User: The target is ribonuclease P protein component 1 from unclassified Theionarchaea. What site does this antibody Fv face?

Target: MIYRQLLIGKKMAVVHSTNPADLHISGRVVDETRNMVQVENGELKWLIKKNVIVLLDGQKIDGKELVGRPEDRIKR

Starting Fv: VH: EVQLVQSGAEVKKPGASVKVSCKASGYTFTDDEIHWVRQAPGQGLEWIGGIDPLRGTPKYRQKFQGRVTMTADTSTSTVYMELSSLRSEDTAVYYCARLFYGMRDDNAVFLIDVWGQGTLVTVSS VL: DVQVTQSPSSLSASVGDRVTITCRSSQSITNSNGKAYLSWYLHKPGKAPQLLIYEVSNRASGVPDRFSGSGSGTDFTLTISSLQPEDFATYYCMQNLGGKNTFGQGTKVEIK

Computed backbone of the complex, before any changes:
Amino acid sequence: MIYRQLLIGKKMAVVHSTNPADLHISGRVVDETRNMVQVENGELKWLIKKNVIVLLDGQKIDGKELVGRPEDRIKR
Amino acid sequence: EVQLVQSGAEVKKPGASVKVSCKASGYTFTDDEIHWVRQAPGQGLEWIGGIDPLRGTPKYRQKFQGRVTMTADTSTSTVYMELSSLRSEDTAVYYCARLFYGMRDDNAVFLIDVWGQGTLVTVSS
Amino acid sequence: DVQVTQSPSSLSASVGDRVTITCRSSQSITNSNGKAYLSWYLHKPGKAPQLLIYEVSNRASGVPDRFSGSGSGTDFTLTISSLQPEDFATYYCMQNLGGKNTFGQGTKVEIK
Repeated sequence: MIYRQLLIGKKMAVVHSTNPADLHISGRVVDETRNMVQVENGELKWLIKKNVIVLLDGQKIDGKELVGRPEDRIKR
Repeated sequence: EVQLVQSGAEVKKPGASVKVSCKASGYTFTDDEIHWVRQAPGQGLEWIGGIDPLRGTPKYRQKFQGRVTMTADTSTSTVYMELSSLRSEDTAVYYCARLFYGMRDDNAVFLIDVWGQGTLVTVSS
Repeated sequence: DVQVTQSPSSLSASVGDRVTITCRSSQSITNSNGKAYLSWYLHKPGKAPQLLIYEVSNRASGVPDRFSGSGSGTDFTLTISSLQPEDFATYYCMQNLGGKNTFGQGTKVEIK
């Protein structure tokens, strides 16, 4: 279950978002909070997890599945 | 082998609705979007809209907003496009197509790579 | 919605000719990741469209290297360096910005 793993260091690309400006943002995950994930590809960009569908290391994941602090996702 | 197989030709009167199906196979249905493109006789390709089956959320070209509905049925790996209030200018071949998403060197890649065979919809009085 | 205009609408050419088709968008189609998702398709009567070029300049698998793409911002070009008999078709550019696609009106390449 890739969504139960730590996100930092994984590749992420936005393939759908409720915010059109997020679409196709891509890079490596460098930080996360309960509700947000930060990616870097020359620039740092914050994404709201529930707003997006992403590729996470090439696997399509609904960002709703990524909500929660890392320690809580790992346990479930 | 990735395939998109569409429902058969339709003949409709003005004011009616048409619902065209597109059955996907050969890949994980929720991985990629299905988009609809039409070509009227003597005209170019026209994008109608697309749907991401993972959330069932469609996007439509503004011209079709209010007349088109796209839905996805994950249990049958099938997308439907319904076009209402048909007019003679809606006569066209309707294609479904897969919009593939991937990554290359930490960047998003996307492209339409597989098309259905097309469905002729004829609107005549 | 982004508008896309191709030029010319049609052209006549002979086998071996160099063909250039342009595509202009009504606004910049550079996405937030710095890339433009501009693609080119070949379409023959009775067949589904075929992808030639994606992301401005990348050839799709199996596409001959006589096809090349270039451009940035609002102006994009497809070039066929030496036209072959199988290249007589209608060509379309397609842009994606914000998850919505727009085709150009098409360029018909006919035998002279």

Expert: The site is mostly beta strand, mixing hydrophobic and charged side chains. All structures and binding effects here are computed predictions, not measurements. Numbering is sequential along each chain. Antibody residues carry HC (heavy chain) or LC (light chain); unmarked residues are the target's.

User: What does LC N to D at position 96 do?

Expert: The asparagine, in CDR-L3, grazes L23 and H24. The replacement is predicted to be neutral and is set aside. Aspartate only brushes H24.

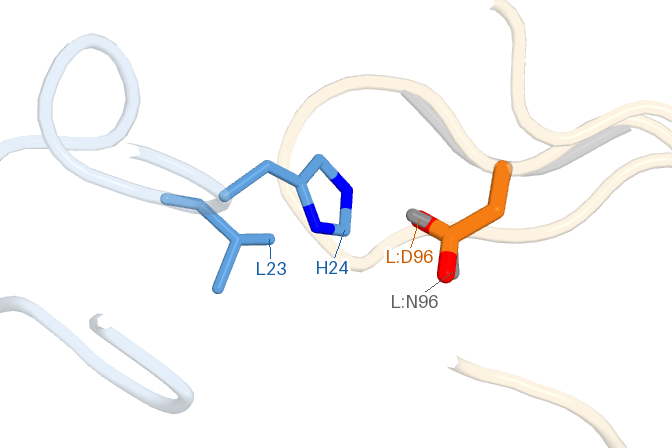
LC N to D at position 96 near L23 and H24, with the old side chain gray, the new orange and target residues blue. The close-ups each come from a single predicted structure, whose polar contacts are dashed; only those that persist from model to model count as bonds in the text.

User: And HC D to Q at position 32 with LC K to I at position 100?

Expert: HC D32 skims K60; LC K100 has no lasting contact. This mutant comes out ahead in the prediction and becomes the current lead. Its contacts are unchanged, leaving the gain unexplained.

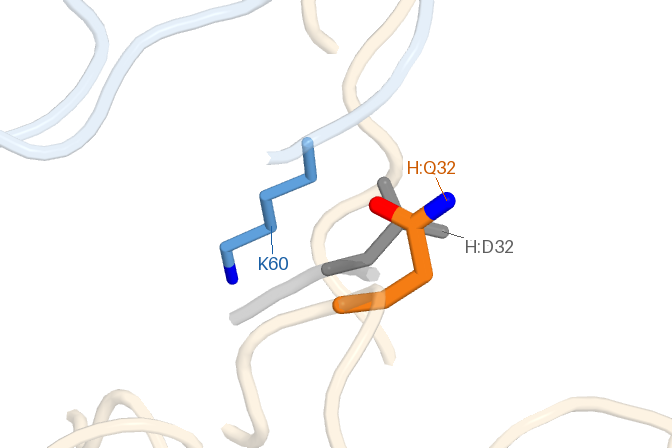
HC D to Q at position 32 beside K60.

User: What about HC Y to S at position 101 with D to T at position 106?

Expert: In CDR-H3, the tyrosine rests on V15 and hydrogen-bonds its backbone, while the aspartate salt-bridges K11. Computed binding holds level, so the current lead stays. Serine still touches V15, and threonine meets K11 and G27. New backbone bonds to G27 and N41 may offset the losses.

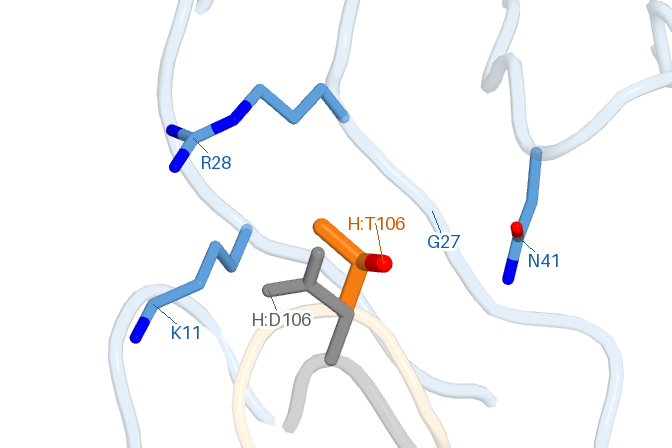
HC D to T at position 106 among K11, G27, R28 and N41.

User: HC D to L at position 52 with R to Y at position 55?

Expert: These CDR-H2 residues salt-bridge K60 and D62, respectively, and the arginine lies near positive K64. The mutant is superior by the score and becomes the current lead. Leucine grazes I53 and K60; tyrosine lies against I53, I61 and D62. Aromatic packing and less repulsion may outweigh the lost bridges.

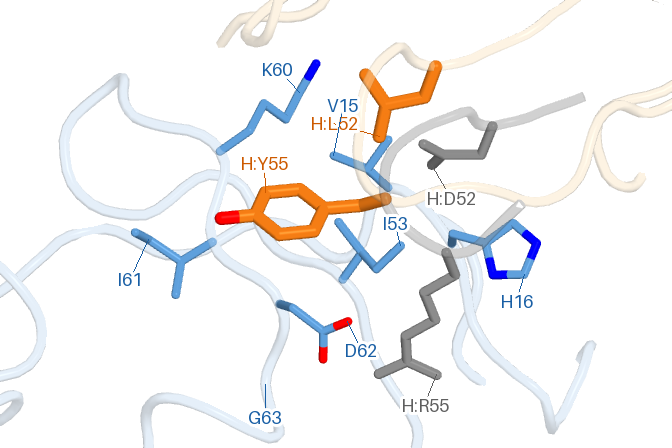
HC D to L at position 52 and R to Y at position 55 near I53, K60, I61 and D62.

User: HC L to F at position 52 with LC Y to R at position 37?

Expert: The leucine skims I53 and K60; the CDR-L1 tyrosine leans on H24. Computed binding drops sharply. No reliable pose emerges to show why.

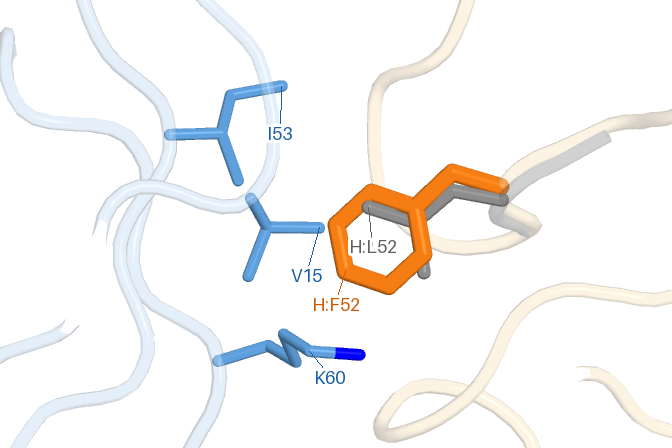
HC L to F at position 52, overlaid on the earlier pose near V15, I53 and K60.

User: HC T to I at position 30 with A to R at position 108?

Expert: HC T30 brushes K60, while HC A108 sits against H24, its backbone bonding S26. The pair is predicted to be strongly deleterious, and its placement is uncertain. Arginine might crowd the alanine's niche, but neither replacement is isolated.

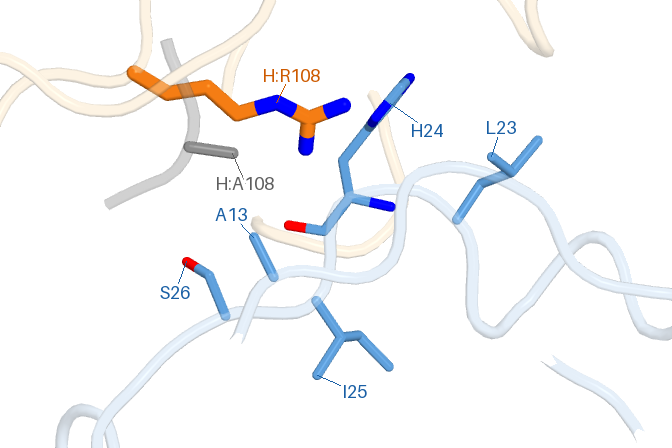
HC A to R at position 108, overlaid on the earlier pose near H24 and S26.

User: HC K to L at position 59 with G to Q at position 102?

Expert: The lysine just reaches H16 and L23, and the glycine L55. This mutant comes out far behind in the prediction, with no dependable structure to interpret.

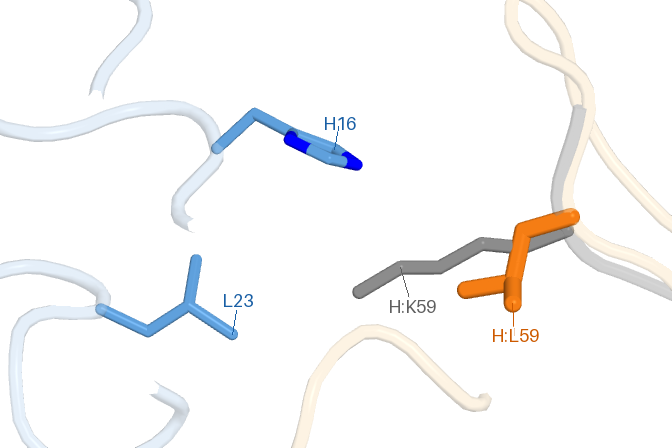
HC K to L at position 59, overlaid on the earlier pose near H16 and L23.

User: HC Y to R at position 55 with L to I at position 99?

Expert: The tyrosine covers I53, I61 and D62; the leucine makes no steady contact. Computed binding goes down. Arginine regains its D62 bridge and bonds to the K50 and V52 backbones, but again approaches K64. Since isoleucine stays off the target, this suggests that tyrosine suits the patch better.

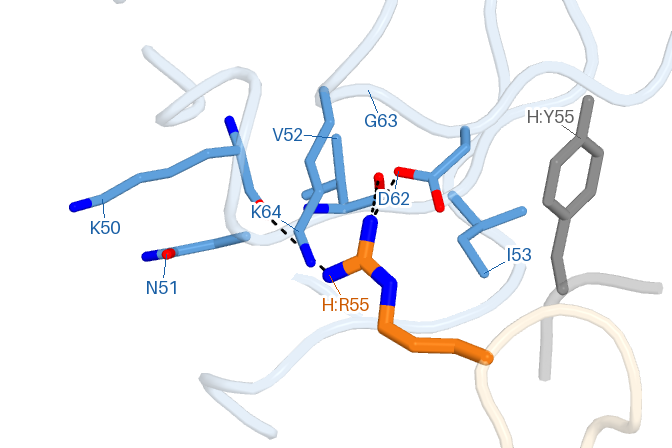
HC Y to R at position 55 near I53, D62 and K64.

User: HC L to D at position 52 with LC N to D at position 96?

Expert: The leucine lightly touches I53 and K60, the asparagine H24. This mutant comes out far ahead in the prediction and becomes the current lead. HC D52 restores the K60 salt bridge, HC Y55 now meets K60 too, and LC D96 grazes L23 and H24. The bridge probably matters most, since the LC replacement alone is neutral in the starting design.

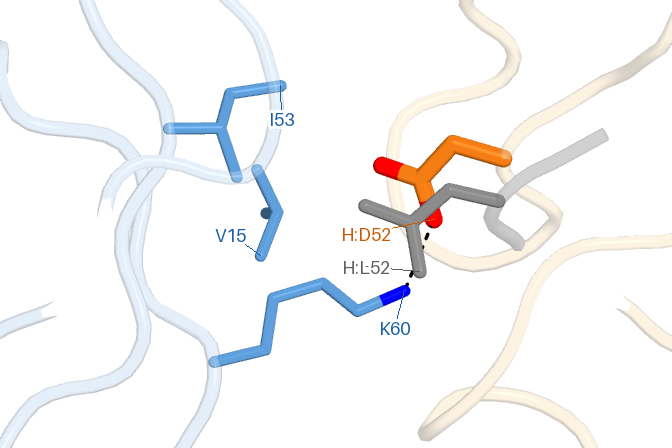
HC L to D at position 52 near V15, I53 and K60.

User: What about HC Y to F at position 101?

Expert: The tyrosine now lies against V15, L55 and K60, hydrogen-bonding the last. Removing its hydroxyl is predicted to be strongly deleterious. Phenylalanine keeps the packing without the bond, and HC Y55 loses K60. The hydroxyl probably helps position that lysine in this lead, although serine is tolerated in the earlier paired mutant.

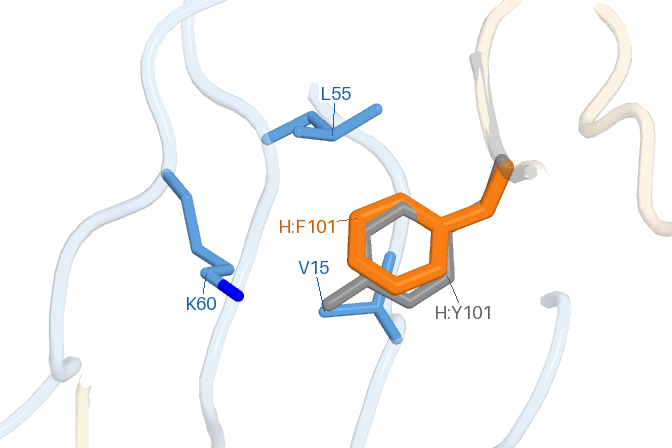
HC Y to F at position 101 near V15, L55 and K60.

User: And LC Y to R at position 37 alone?

Expert: The ring rests on H24. The mutant is inferior by the score. Arginine touches and hydrogen-bonds H24, but LC N31 loses its contact there. An aromatic partner may suit the histidine better.

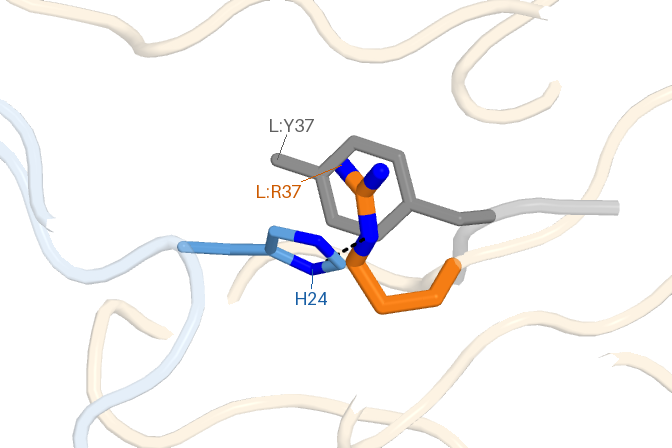
LC Y to R at position 37 beside H24.

User: HC G to R at position 102 with D to R at position 105?

Expert: The glycine skims L55, and the aspartate's backbone bonds K11. Computed binding falls steeply. Without a trustworthy pose, repulsion from K11 is only a possible reason.

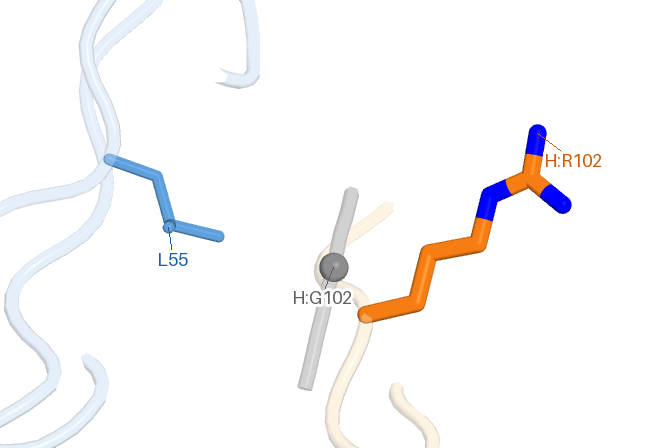
HC G to R at position 102, overlaid on the earlier pose near L55.

User: HC D to E at position 106 with LC G to Y at position 99?

Expert: HC D106 now salt-bridges R28, its backbone bonding S26, G27 and N41; LC G99 brushes L23. The pair lands far behind in the prediction. Glutamate keeps those bonds and tyrosine engages H16, but HC T57 loses H16, and backbone bonds to K11 and K45 disappear. The added bulk may displace neighbors.

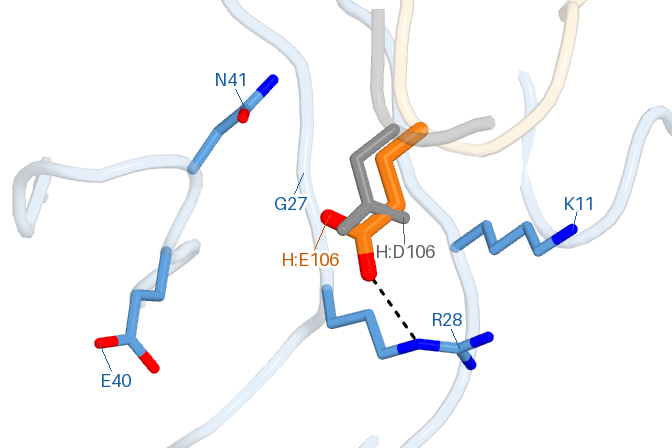
HC D to E at position 106 near G27, R28 and N41.

User: HC G to E at position 102?

Expert: The glycine makes glancing contact with L55. The replacement is predicted to be beneficial and joins the current lead. Glutamate also just grazes L55, but HC M103 gains packing against L55 and G58, and HC D105 salt-bridges K11. The effect may be indirect, through loop shape or charge.

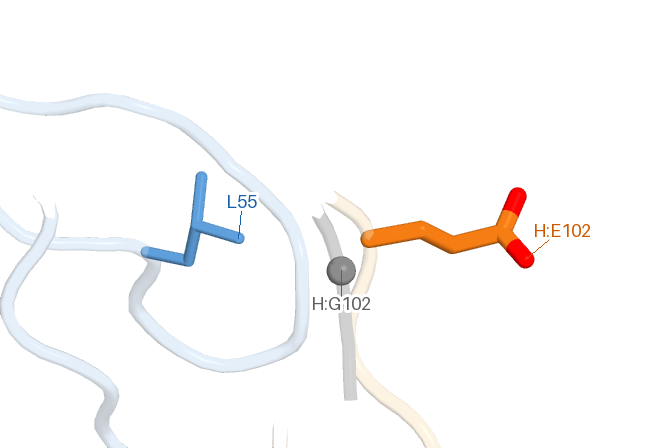
HC G to E at position 102 beside L55.

User: LC N to L at position 33 with G to D at position 98?

Expert: The asparagine touches H24 and bonds its backbone; the glycine skims P20 and L23. Computed binding is about unchanged, so neither is kept. Leucine shifts onto I25, S26 and N41, perhaps trading a bond for packing, while aspartate stays peripheral.

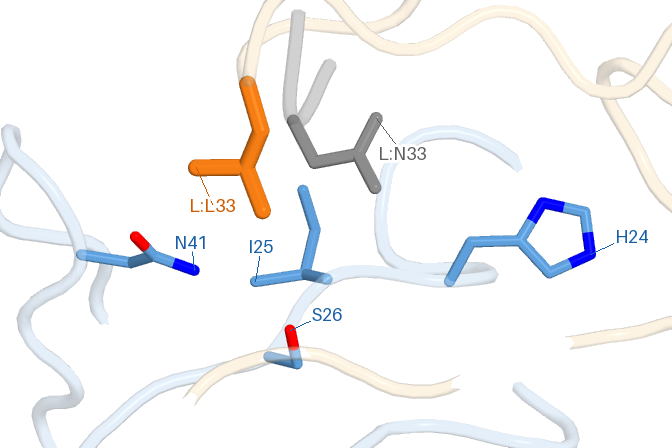
LC N to L at position 33 near H24, I25, S26 and N41.

User: HC D to L at position 106 with F to I at position 110?

Expert: The aspartate pairs with R28; the phenylalanine spans V15 and H24. This mutant is far inferior by the score. Leucine touches R28 but cannot pair with its charge, isoleucine misses V15, and HC Y101 loses K60. Any of these losses could contribute.

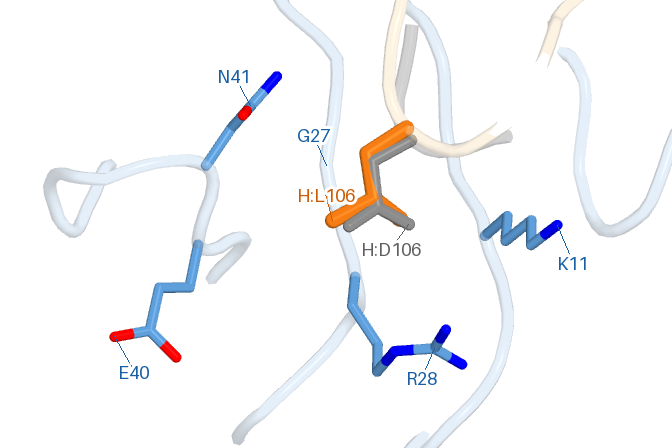
HC D to L at position 106 near K11, G27 and R28.

User: HC Y to S at position 101 with LC Y to Q at position 37?

Expert: The HC tyrosine contacts V15, L55 and K60, and the LC tyrosine H24. Computed binding goes down sharply. Serine only brushes L55 and glutamine H24, suggesting that lost ring packing goes uncompensated here.

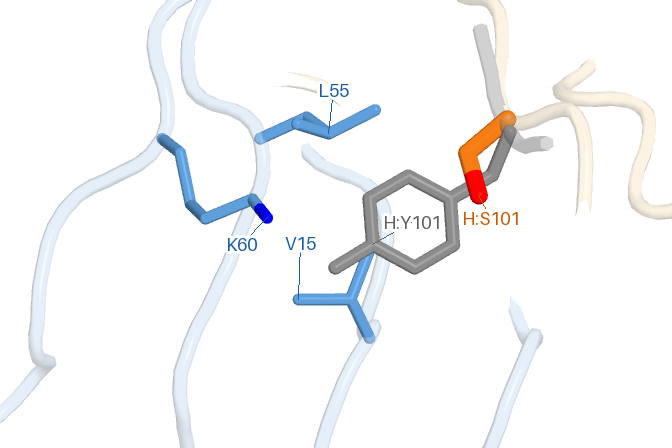
HC Y to S at position 101 near V15, L55 and K60.

User: HC F to Y at position 110 with LC Y to E at position 37?

Expert: Both original rings meet H24, and HC F110 also reaches V15. The mutant comes out far behind in the prediction. The new tyrosine keeps only H24, while glutamate hydrogen-bonds that histidine without packing against it. Added polarity seems a poor substitute for close packing.

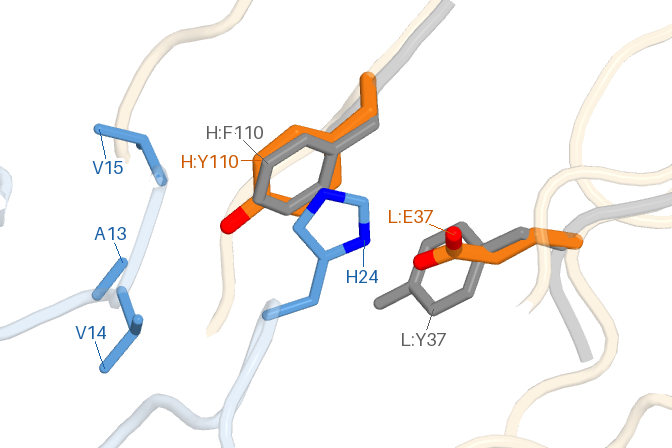
HC F to Y at position 110 and LC Y to E at position 37 near V15 and H24.

User: Which design is best overall?

Expert: It carries HC Q32, Y55 and E102 with LC D96 and I100. Its modelled interface is confident, and its predicted binding far exceeds the starting design's.

Final Fv: VH: EVQLVQSGAEVKKPGASVKVSCKASGYTFTDQEIHWVRQAPGQGLEWIGGIDPLYGTPKYRQKFQGRVTMTADTSTSTVYMELSSLRSEDTAVYYCARLFYEMRDDNAVFLIDVWGQGTLVTVSS VL: DVQVTQSPSSLSASVGDRVTITCRSSQSITNSNGKAYLSWYLHKPGKAPQLLIYEVSNRASGVPDRFSGSGSGTDFTLTISSLQPEDFATYYCMQDLGGINTFGQGTKVEIK

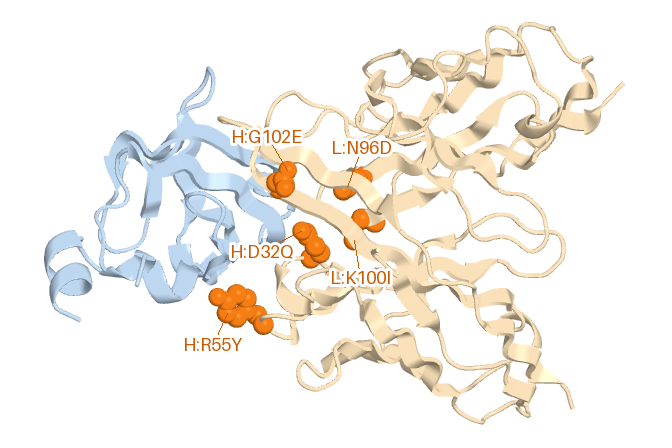
The final complex, target pale blue and binder pale orange, with side chains that differ from the start as orange spheres.

User: What does this target want from a binder?

Expert: The predictions favor surrounding K60 with a carboxylate at HC 52 and tyrosines at HC 55 and HC 101, whose rings also cover I53 and V15. Around H24 they favor the aromatics HC F110 and LC Y37. They also favor an acidic CDR-H3, with HC E102 in the loop, HC D105 facing K11 and HC D106 facing R28, while hydrophobic HC M103 covers A13 and L55.

They disfavor phenylalanine at HC 101 and arginine at LC 37. Less certainly, because the evidence comes from paired replacements, they argue against arginine at HC 55, extra arginines in CDR-H3, and trading the rings around H24 for more polar or smaller side chains.